The target was a colicin D immunity protein domain-containing protein from a gammaproteobacterium: MITINLRESLIDLLRIIASVDEQLNYEKRVPIENVLDELICGWFDDLYNPNTTLFETAFNSQERRELDRFNYFFEKYVESIPDSPKLIDLQTSDEWKKIQSLANDTINKCGWDE

The starting design was a helical minibinder of 81 residues: GEEEIERKIEKYKAAARLGAVVLESDDPEYRRIAGGAIIGVLRVLLPYFQEQLKHPLSKEMRRRARYTVNKIKILIAELQQ

Modelled complex:
Amino acid sequence: MITINLRESLIDLLRIIASVDEQLNYEKRVPIENVLDELICGWFDDLYNPNTTLFETAFNSQERRELDRFNYFFEKYVESIPDSPKLIDLQTSDEWKKIQSLANDTINKCGWDE
Amino acid sequence: GEEEIERKIEKYKAAARLGAVVLESDDPEYRRIAGGAIIGVLRVLLPYFQEQLKHPLSKEMRRRARYTVNKIKILIAELQQ
């Protein structure tokens, strides 16, 4: 069942982006054709809507600055990634490794590393 | 072109927001009626996106269309429960 909690959903997605193991576990849990599509579109189309009241209620100003920083680099690095690579190929990509590192840095700076 | 696909994605997003509200309701008559109406919209949108994926699209738009097809299927299944 989908219960929409923006804060929980966005942090969960960021944790998956940050972790090779979480990406592999995600692939096993959900009947999806491509993990990259889910992570990119889940972020850009569904969850990262910074100019909405819901988003401003879900995250404080420091958290929003960190998420905006992540979004800026995520968008830039994703441009270099091929359309729908297999997960194993994605995980060897220098650009994806940078995105993973940035996601982990964002998690740590916001105190979401539980 | 891709402007029309963008408008259809926005229509899906609006239907999905309403679907989320319906799925949280405890009223079975409301779920049946409102859920059925949302399923009707989703069943028009699904073949539209499936057809667009048969033709050339930008990398970004192809990714978004594939994603939207998957989400439509999941939402229909959830609304039918």

The site was largely acidic, built around the target's helical residues Asp37, Glu38, Asp45 and Asp46 and its loop residue Asp83. The binder met it mainly with helix 3, which presented Lys59, Arg63, Arg64, Arg66, Tyr67, Asn70 and Lys71, while helix 1 added Lys13 and Leu23. All structures and binding changes described here were computed, not observed. Each trial made substitutions in the best binder so far, called the reference.

Trial 1 changed alanine 20 to serine, arginine 31 to isoleucine, arginine 64 to glycine and arginine 66 to phenylalanine. Taken together, these were predicted to disfavor binding strongly. Arg64 had formed a salt bridge with the target's Asp45, and Arg66 with its Asp37 and Asp83, while the other positions had no steady contact. The variant could not be placed reliably, plausibly because neither glycine nor phenylalanine can pair with a carboxylate.

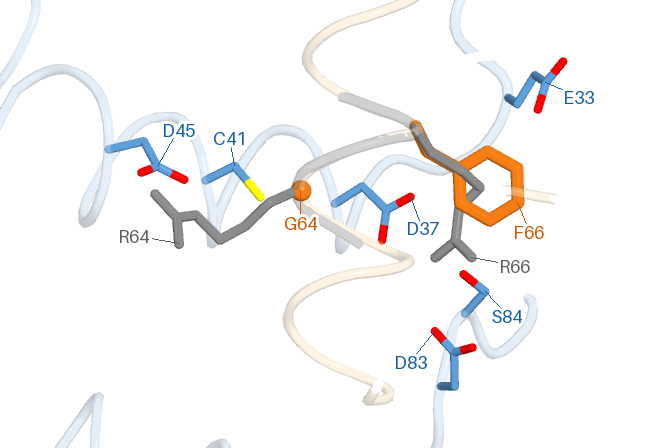
Arginine 66 to phenylalanine and arginine 64 to glycine, laid onto the reference pose near the target's Asp37, Asp45 and Asp83, with old side chains gray, new ones orange and target residues blue. In every panel, a dashed line is a polar contact in that particular model; some don't hold up in repeat predictions, and the text doesn't count them.

Trial 2 changed alanine 20 to tyrosine and tyrosine 67 to alanine. Relative to the reference, this made a much poorer predicted binder. Tyr67 had lain against the target's Glu38 and Cys41 and hydrogen-bonded to Asp46. Alanine offers neither ring nor hydroxyl, which may explain why no dependable pose emerged, although the added bulk at position 20 could have contributed.

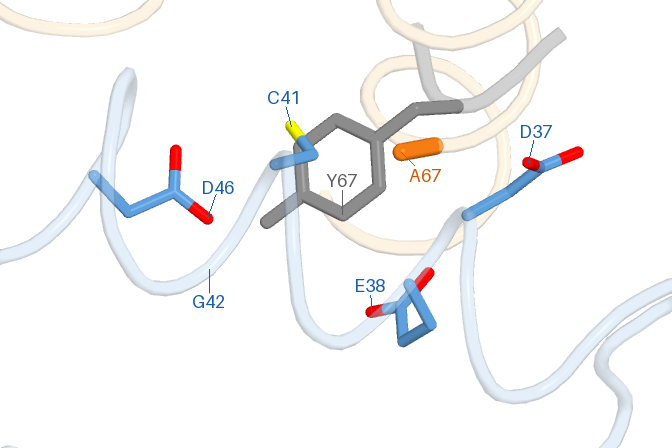
Tyrosine 67 to alanine, with the target's Glu38, Cys41 and Asp46.

Trial 3 changed glycine 19 to alanine, valine 44 to glutamate, asparagine 70 to threonine and glutamate 78 to leucine. Here predicted binding fell. Asn70 had hydrogen-bonded to the target's Glu38, Glu78 had only grazed its Met1, and the others made no lasting contact. The variant's placement was uncertain, and the loss could not be traced to any one substitution.

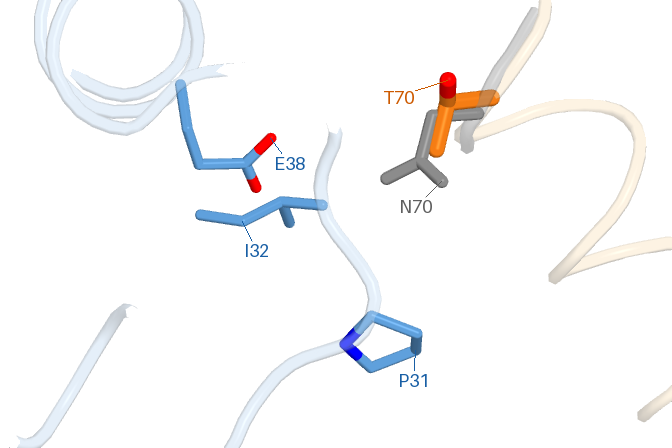
Asparagine 70 to threonine, with the target's Pro31, Ile32 and Glu38.

In trial 4, a variant was built from the reference by changing lysine 11 to glutamate, alanine 20 to aspartate, alanine 37 to arginine and asparagine 70 to serine. It was computed to be the weaker binder. Only Asn70 had steadily touched the target, at Glu38, and again no clear pose resulted. The added acidic side chains may have been unwelcome near an acidic site.

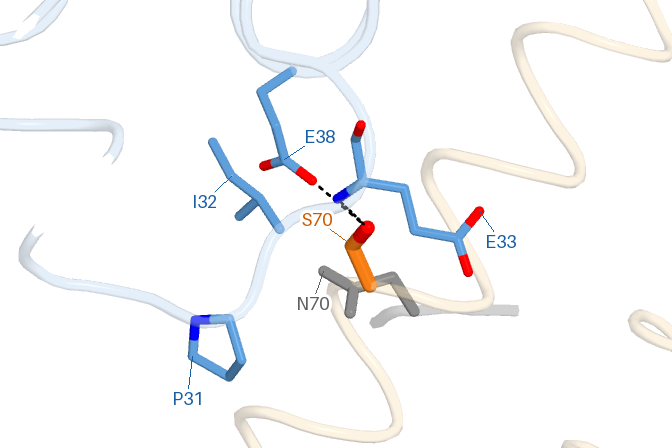
Asparagine 70 to serine, with the target's Ile32, Glu33 and Glu38.

Trial 5 changed leucine 23 to glycine and arginine 66 to glycine. The variant's modelled binding fell far short of the reference's. Leu23 had rested on the target's Met1, and Arg66 had hydrogen-bonded to its Ser84 besides pairing with Asp37 and Asp83. Glycine removes these side chains and tends to loosen helices, and either effect could explain the lack of a settled pose.

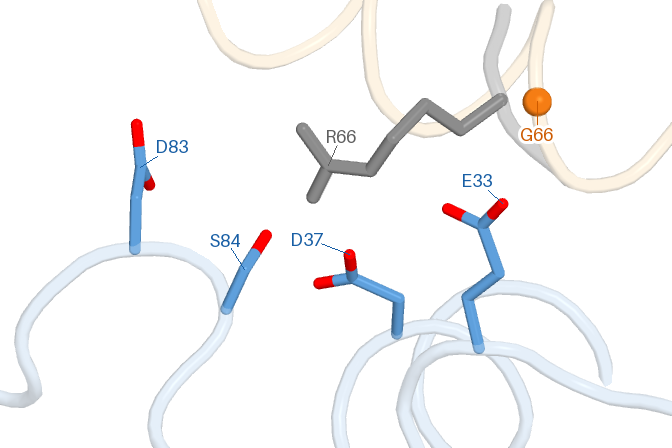
Arginine 66 to glycine, with the target's Asp37, Asp83 and Ser84.

Trial 6 changed alanine 20 to serine and arginine 66 to leucine. As a pair, these were predicted to disfavor binding sharply, and the complex was poorly defined. Leucine suits a helix but cannot form salt bridges with the target's Asp37 and Asp83. Aromatic, minimal and aliphatic replacements for Arg66 had now all accompanied large losses, suggesting that its charge mattered, although none was tested alone.

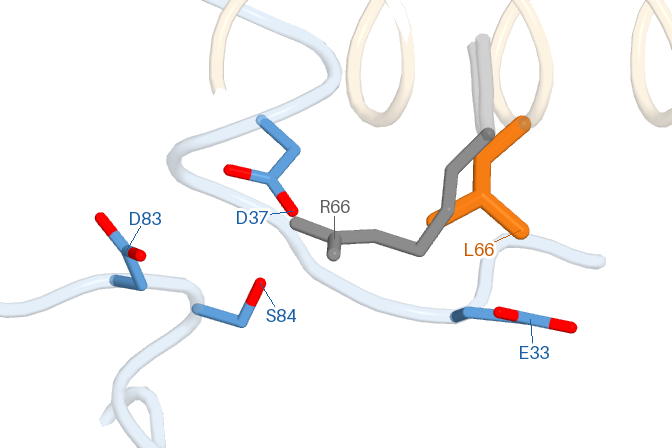
Arginine 66 to leucine, with the target's Asp37, Asp83 and Ser84.

Trial 7 changed asparagine 70 to alanine and lysine 71 to arginine. Relative to the reference, this made a far better predicted binder. Ala70 gave up the hydrogen bond to the target's Glu38 and only brushed that residue and Ile32. Arg71 kept the salt bridge to Glu38, while also hydrogen-bonding to the target's Tyr26 and lying against Met1. Its broad guanidinium group can engage several partners at once, a likely source of the gain, though alanine may also have steadied the helix.

Elsewhere, the binder's Lys13 and Ala16 gained contact with the target's Ile2, and Arg63 paired with Asp83, while Leu23 left the target's Met1. Both substitutions were carried forward into the new reference.

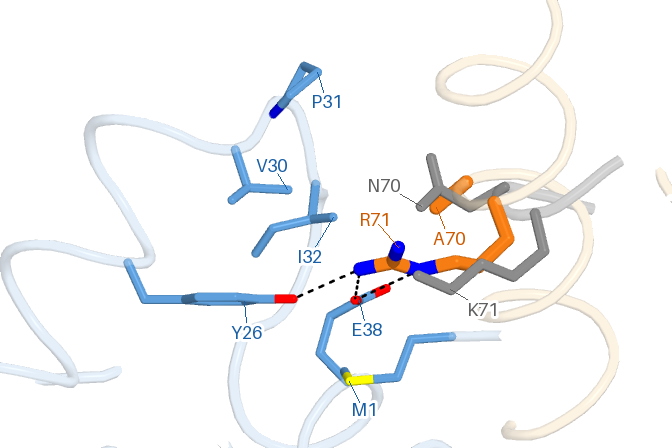
Lysine 71 to arginine and asparagine 70 to alanine, with the target's Met1, Tyr26, Ile32 and Glu38.

Trial 8 changed alanine 16 to phenylalanine, alanine 20 to glycine, lysine 59 to leucine and tyrosine 67 to isoleucine. Here predicted binding dropped steeply, with no trustworthy pose. The alanines had fitted against the target's Ile2 and Ile4, and Lys59 against its Ile81 and Asp83. Tyr67 had hydrogen-bonded to the target's Asp46 and Met1 backbone, which isoleucine's side chain cannot do. As with alanine at position 67, losing the phenol group was a plausible cause.

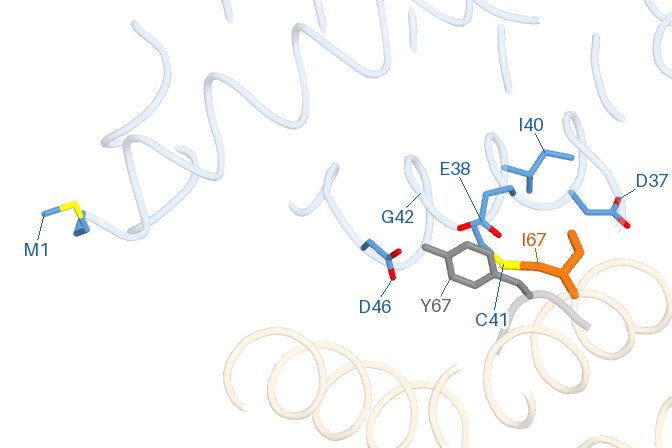
Tyrosine 67 to isoleucine, with the target's Met1, Glu38, Cys41 and Asp46.

The trial 9 variant was built from the reference by changing lysine 13 to glycine and alanine 16 to glutamate. It was computed to be much the weaker binder and could not be positioned with confidence. Both residues had touched the target's Ile2, and Lys13 had bound Asp45 through a salt bridge and a backbone hydrogen bond. Removing that positive charge and adding a negative one nearby probably suited neither target residue.

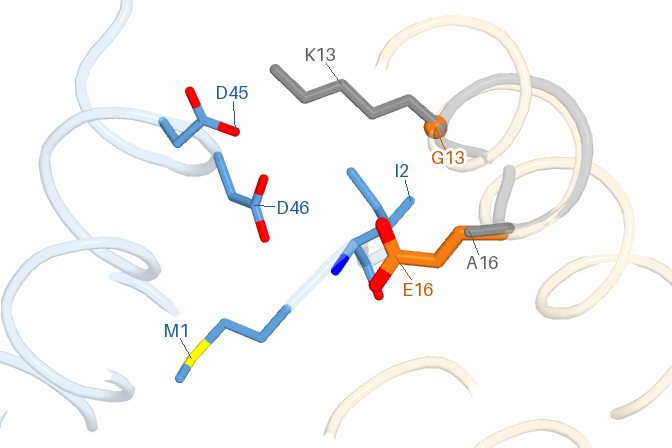
Lysine 13 to glycine and alanine 16 to glutamate, laid onto the reference pose beside the target's Ile2 and Asp45.

Trial 10 changed lysine 13 to tyrosine, alanine 16 to tyrosine, lysine 59 to methionine and arginine 63 to lysine. The variant's modelled binding lagged far behind the reference's, and its pose was unresolved. Arg63 had lain along the target's Ile40 and Cys41 and paired with Asp37 and Asp83. Lysine preserved that charge but not the guanidinium shape. The tyrosines may also have crowded the target's Ile2, and position 13 lost its charge beside the target's Asp45.

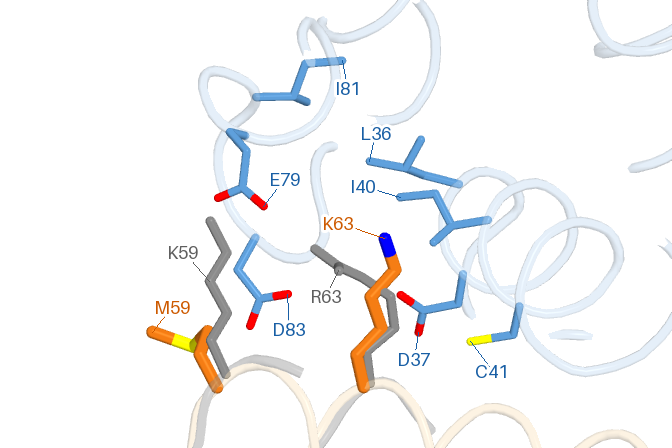
Arginine 63 to lysine and lysine 59 to methionine, laid onto the reference pose near the target's Asp37, Ile40, Ile81 and Asp83.

Trial 11 changed glutamate 24 to serine and arginine 71 to lysine. Taken together, these were predicted to disfavor binding heavily. Lys71 retained the salt bridge with the target's Glu38 but lacked arginine's contacts with Met1 and Tyr26. Ser24 no longer reached the target's Ile4, and the binder's Lys13 lost its Ile2 contact and Asp45 salt bridge. The result suggested that Arg71 supplied more than charge, though position 24 may have shared responsibility.

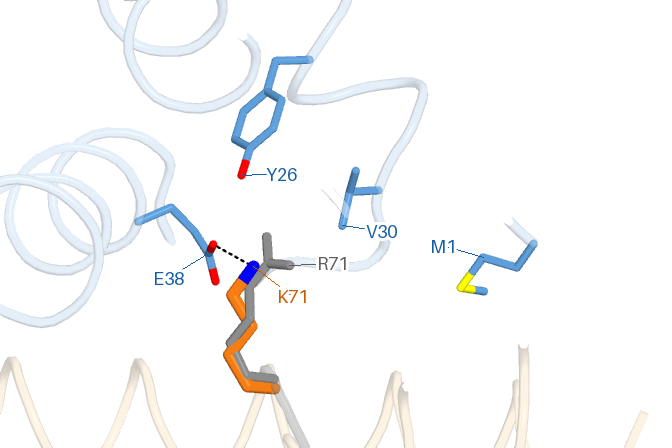
Arginine 71 to lysine, with the target's Met1, Tyr26 and Glu38.

Trial 12 changed alanine 20 to glutamate, proline 47 to arginine, glutamate 60 to arginine and glutamate 78 to isoleucine. Relative to the reference, this made a far poorer predicted binder. Of these positions, only 20 touched the target. Alanine had sat against the target's Ile4, whereas glutamate lay on Ile2 and hydrogen-bonded to its backbone. Meanwhile, the binder's Ala16 and Glu24 lost their contacts with those isoleucines, and Lys13 lost its salt bridge. The larger side chain may have gained its bond by disturbing the fit around it.

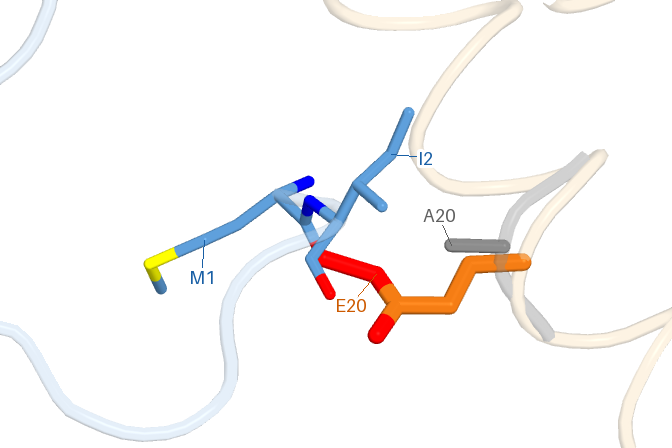
Alanine 20 to glutamate, with the reference laid onto the new pose beside the target's Met1 and Ile2.

Trial 13 changed lysine 13 to leucine and arginine 63 to glutamine. Here computed binding declined greatly, and no convincing pose was found. Leucine might still have packed against the target's Ile2, and glutamine can donate hydrogen bonds, but both are neutral. The pairings with the target's Asp45, Asp37 and Asp83 were therefore forfeited, a likely reason for the loss.

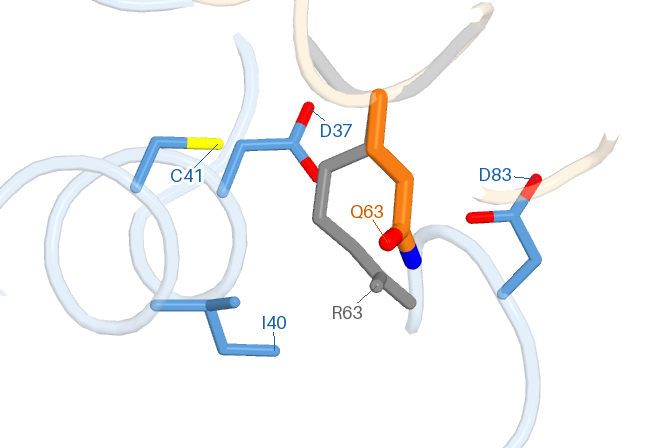
Arginine 63 to glutamine, laid onto the reference pose near the target's Asp37, Ile40, Cys41 and Asp83.

In trial 14, a variant was built from the reference by changing arginine 17 to lysine, glycine 40 to proline, lysine 59 to leucine and glutamate 60 to lysine. It was predicted to be the stronger binder. Lys17 still touched the target's Ile2, and Leu59 stayed against Asp83 but lacked the hydrogen bond to the Ile81 backbone. The binder's Arg63 took up that bond while losing its salt bridges, and Arg64 and Arg66 gained packing on the target's Asp45 and Asp37.

These exchanges did not clearly explain the gain. The binder's Pro40 and Lys60 made no steady contact, although the added positive charge at position 60 may have suited the acidic site. All four substitutions passed into the new reference.

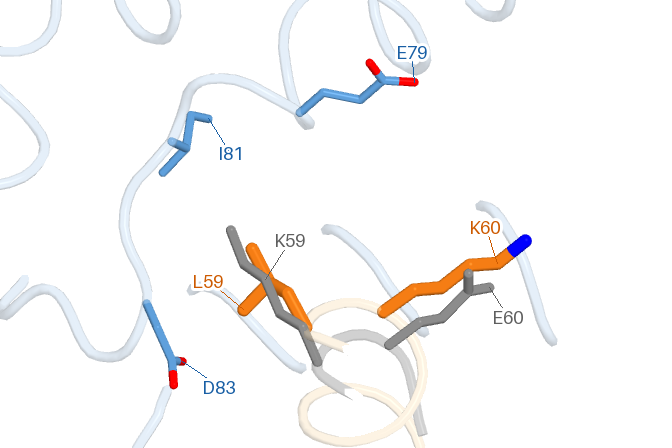
Lysine 59 to leucine and glutamate 60 to lysine, with the target's Glu79, Ile81 and Asp83.

Trial 15 changed lysine 11 to arginine and leucine 59 to lysine. The variant's modelled binding roughly matched the reference's, and the reference was kept. Position 11 remained out of contact, and Lys59 left the target's Asp83 to skim Glu79 and Ile81. The binder's Arg63 recovered its salt bridges but lost its bond to the Ile81 backbone. The two arrangements seemed interchangeable, so Leu59 alone was unlikely to explain the preceding gain.

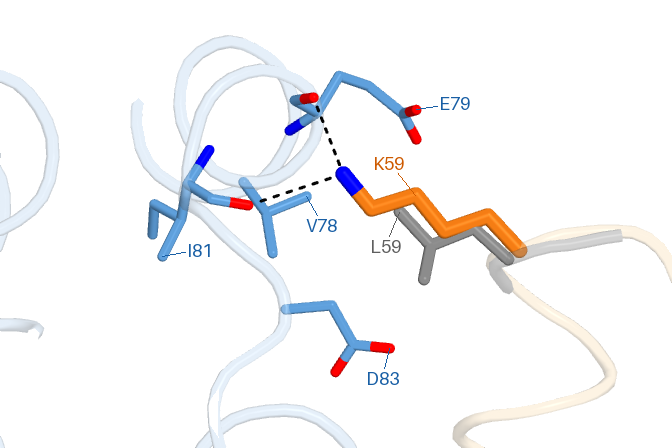
Leucine 59 to lysine, with the target's Glu79, Ile81 and Asp83.

Trial 16 changed glutamate 24 to valine and leucine 59 to valine. As a pair, these were predicted to disfavor binding. The valines lost contact with the target's Ile4 and Asp83, respectively, perhaps because they were too short. The binder's Ala16 also parted from the target's Ile2, and Tyr67 lost its hydrogen bond to the Met1 backbone.

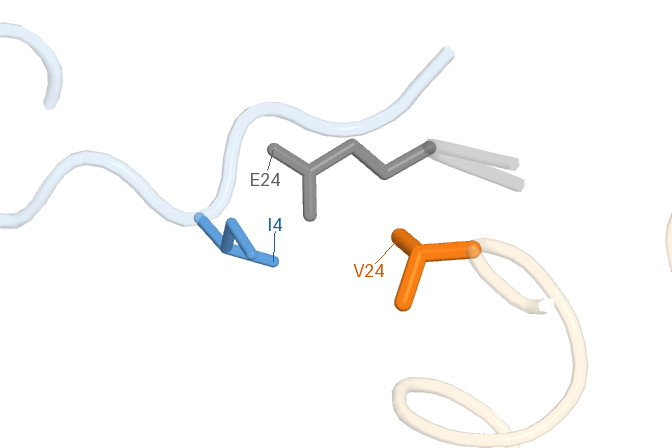
Glutamate 24 to valine, with the target's Ile4.

The best design overall came from trial 14 and was predicted to bind far better than the start, with a confidently modelled interface. It carried Ala70 and Arg71 from trial 7, together with Lys17, Pro40, Leu59 and Lys60.

Its sequence was: GEEEIERKIEKYKAAAKLGAVVLESDDPEYRRIAGGAIIPVLRVLLPYFQEQLKHPLSLKMRRRARYTVARIKILIAELQQ

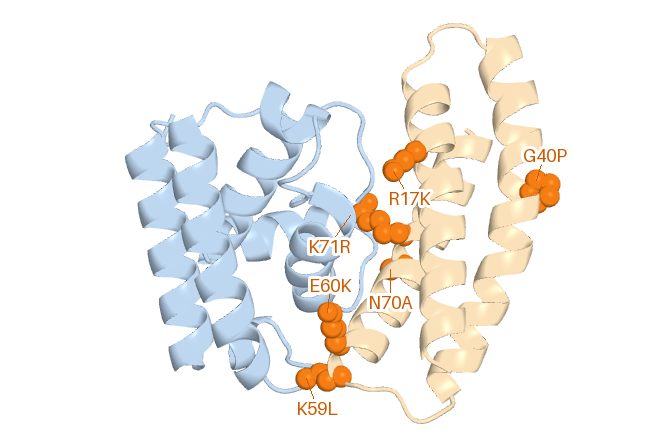
The final complex, with the target pale blue, the binder pale orange and side chains that differ from the start as orange spheres.

Because substitutions always came in groups, preferences at single positions remained inferences. The predictions favored a helix 3 rich in arginine: Arg63 along the target's Asp37, Ile40 and the backbone of Ile81 and Pro82, Arg64 at Asp45, Arg66 between Asp37 and Asp83, and Arg71 joining Glu38, Tyr26 and Met1. Among them, the binder's Tyr67 supplied a ring over the target's Cys41 and Gly42 and a hydrogen bond to Asp46. Alanine served at position 70, leucine or lysine at 59, and the unvaried Ile74 covered the target's Pro31 and Ile32.

On helix 1, the predictions favored Lys13 beside the target's Asp45 and Ile2, small alanines at 16 and 20, and side chains at 17 and 24 long enough to reach the target's Ile2 and Ile4. They disfavored designs that neutralized the binder's interface arginines or Lys13, replaced Arg63 or Arg71 with lysine, removed Tyr67, or put bulky or acidic residues at 16 and 20.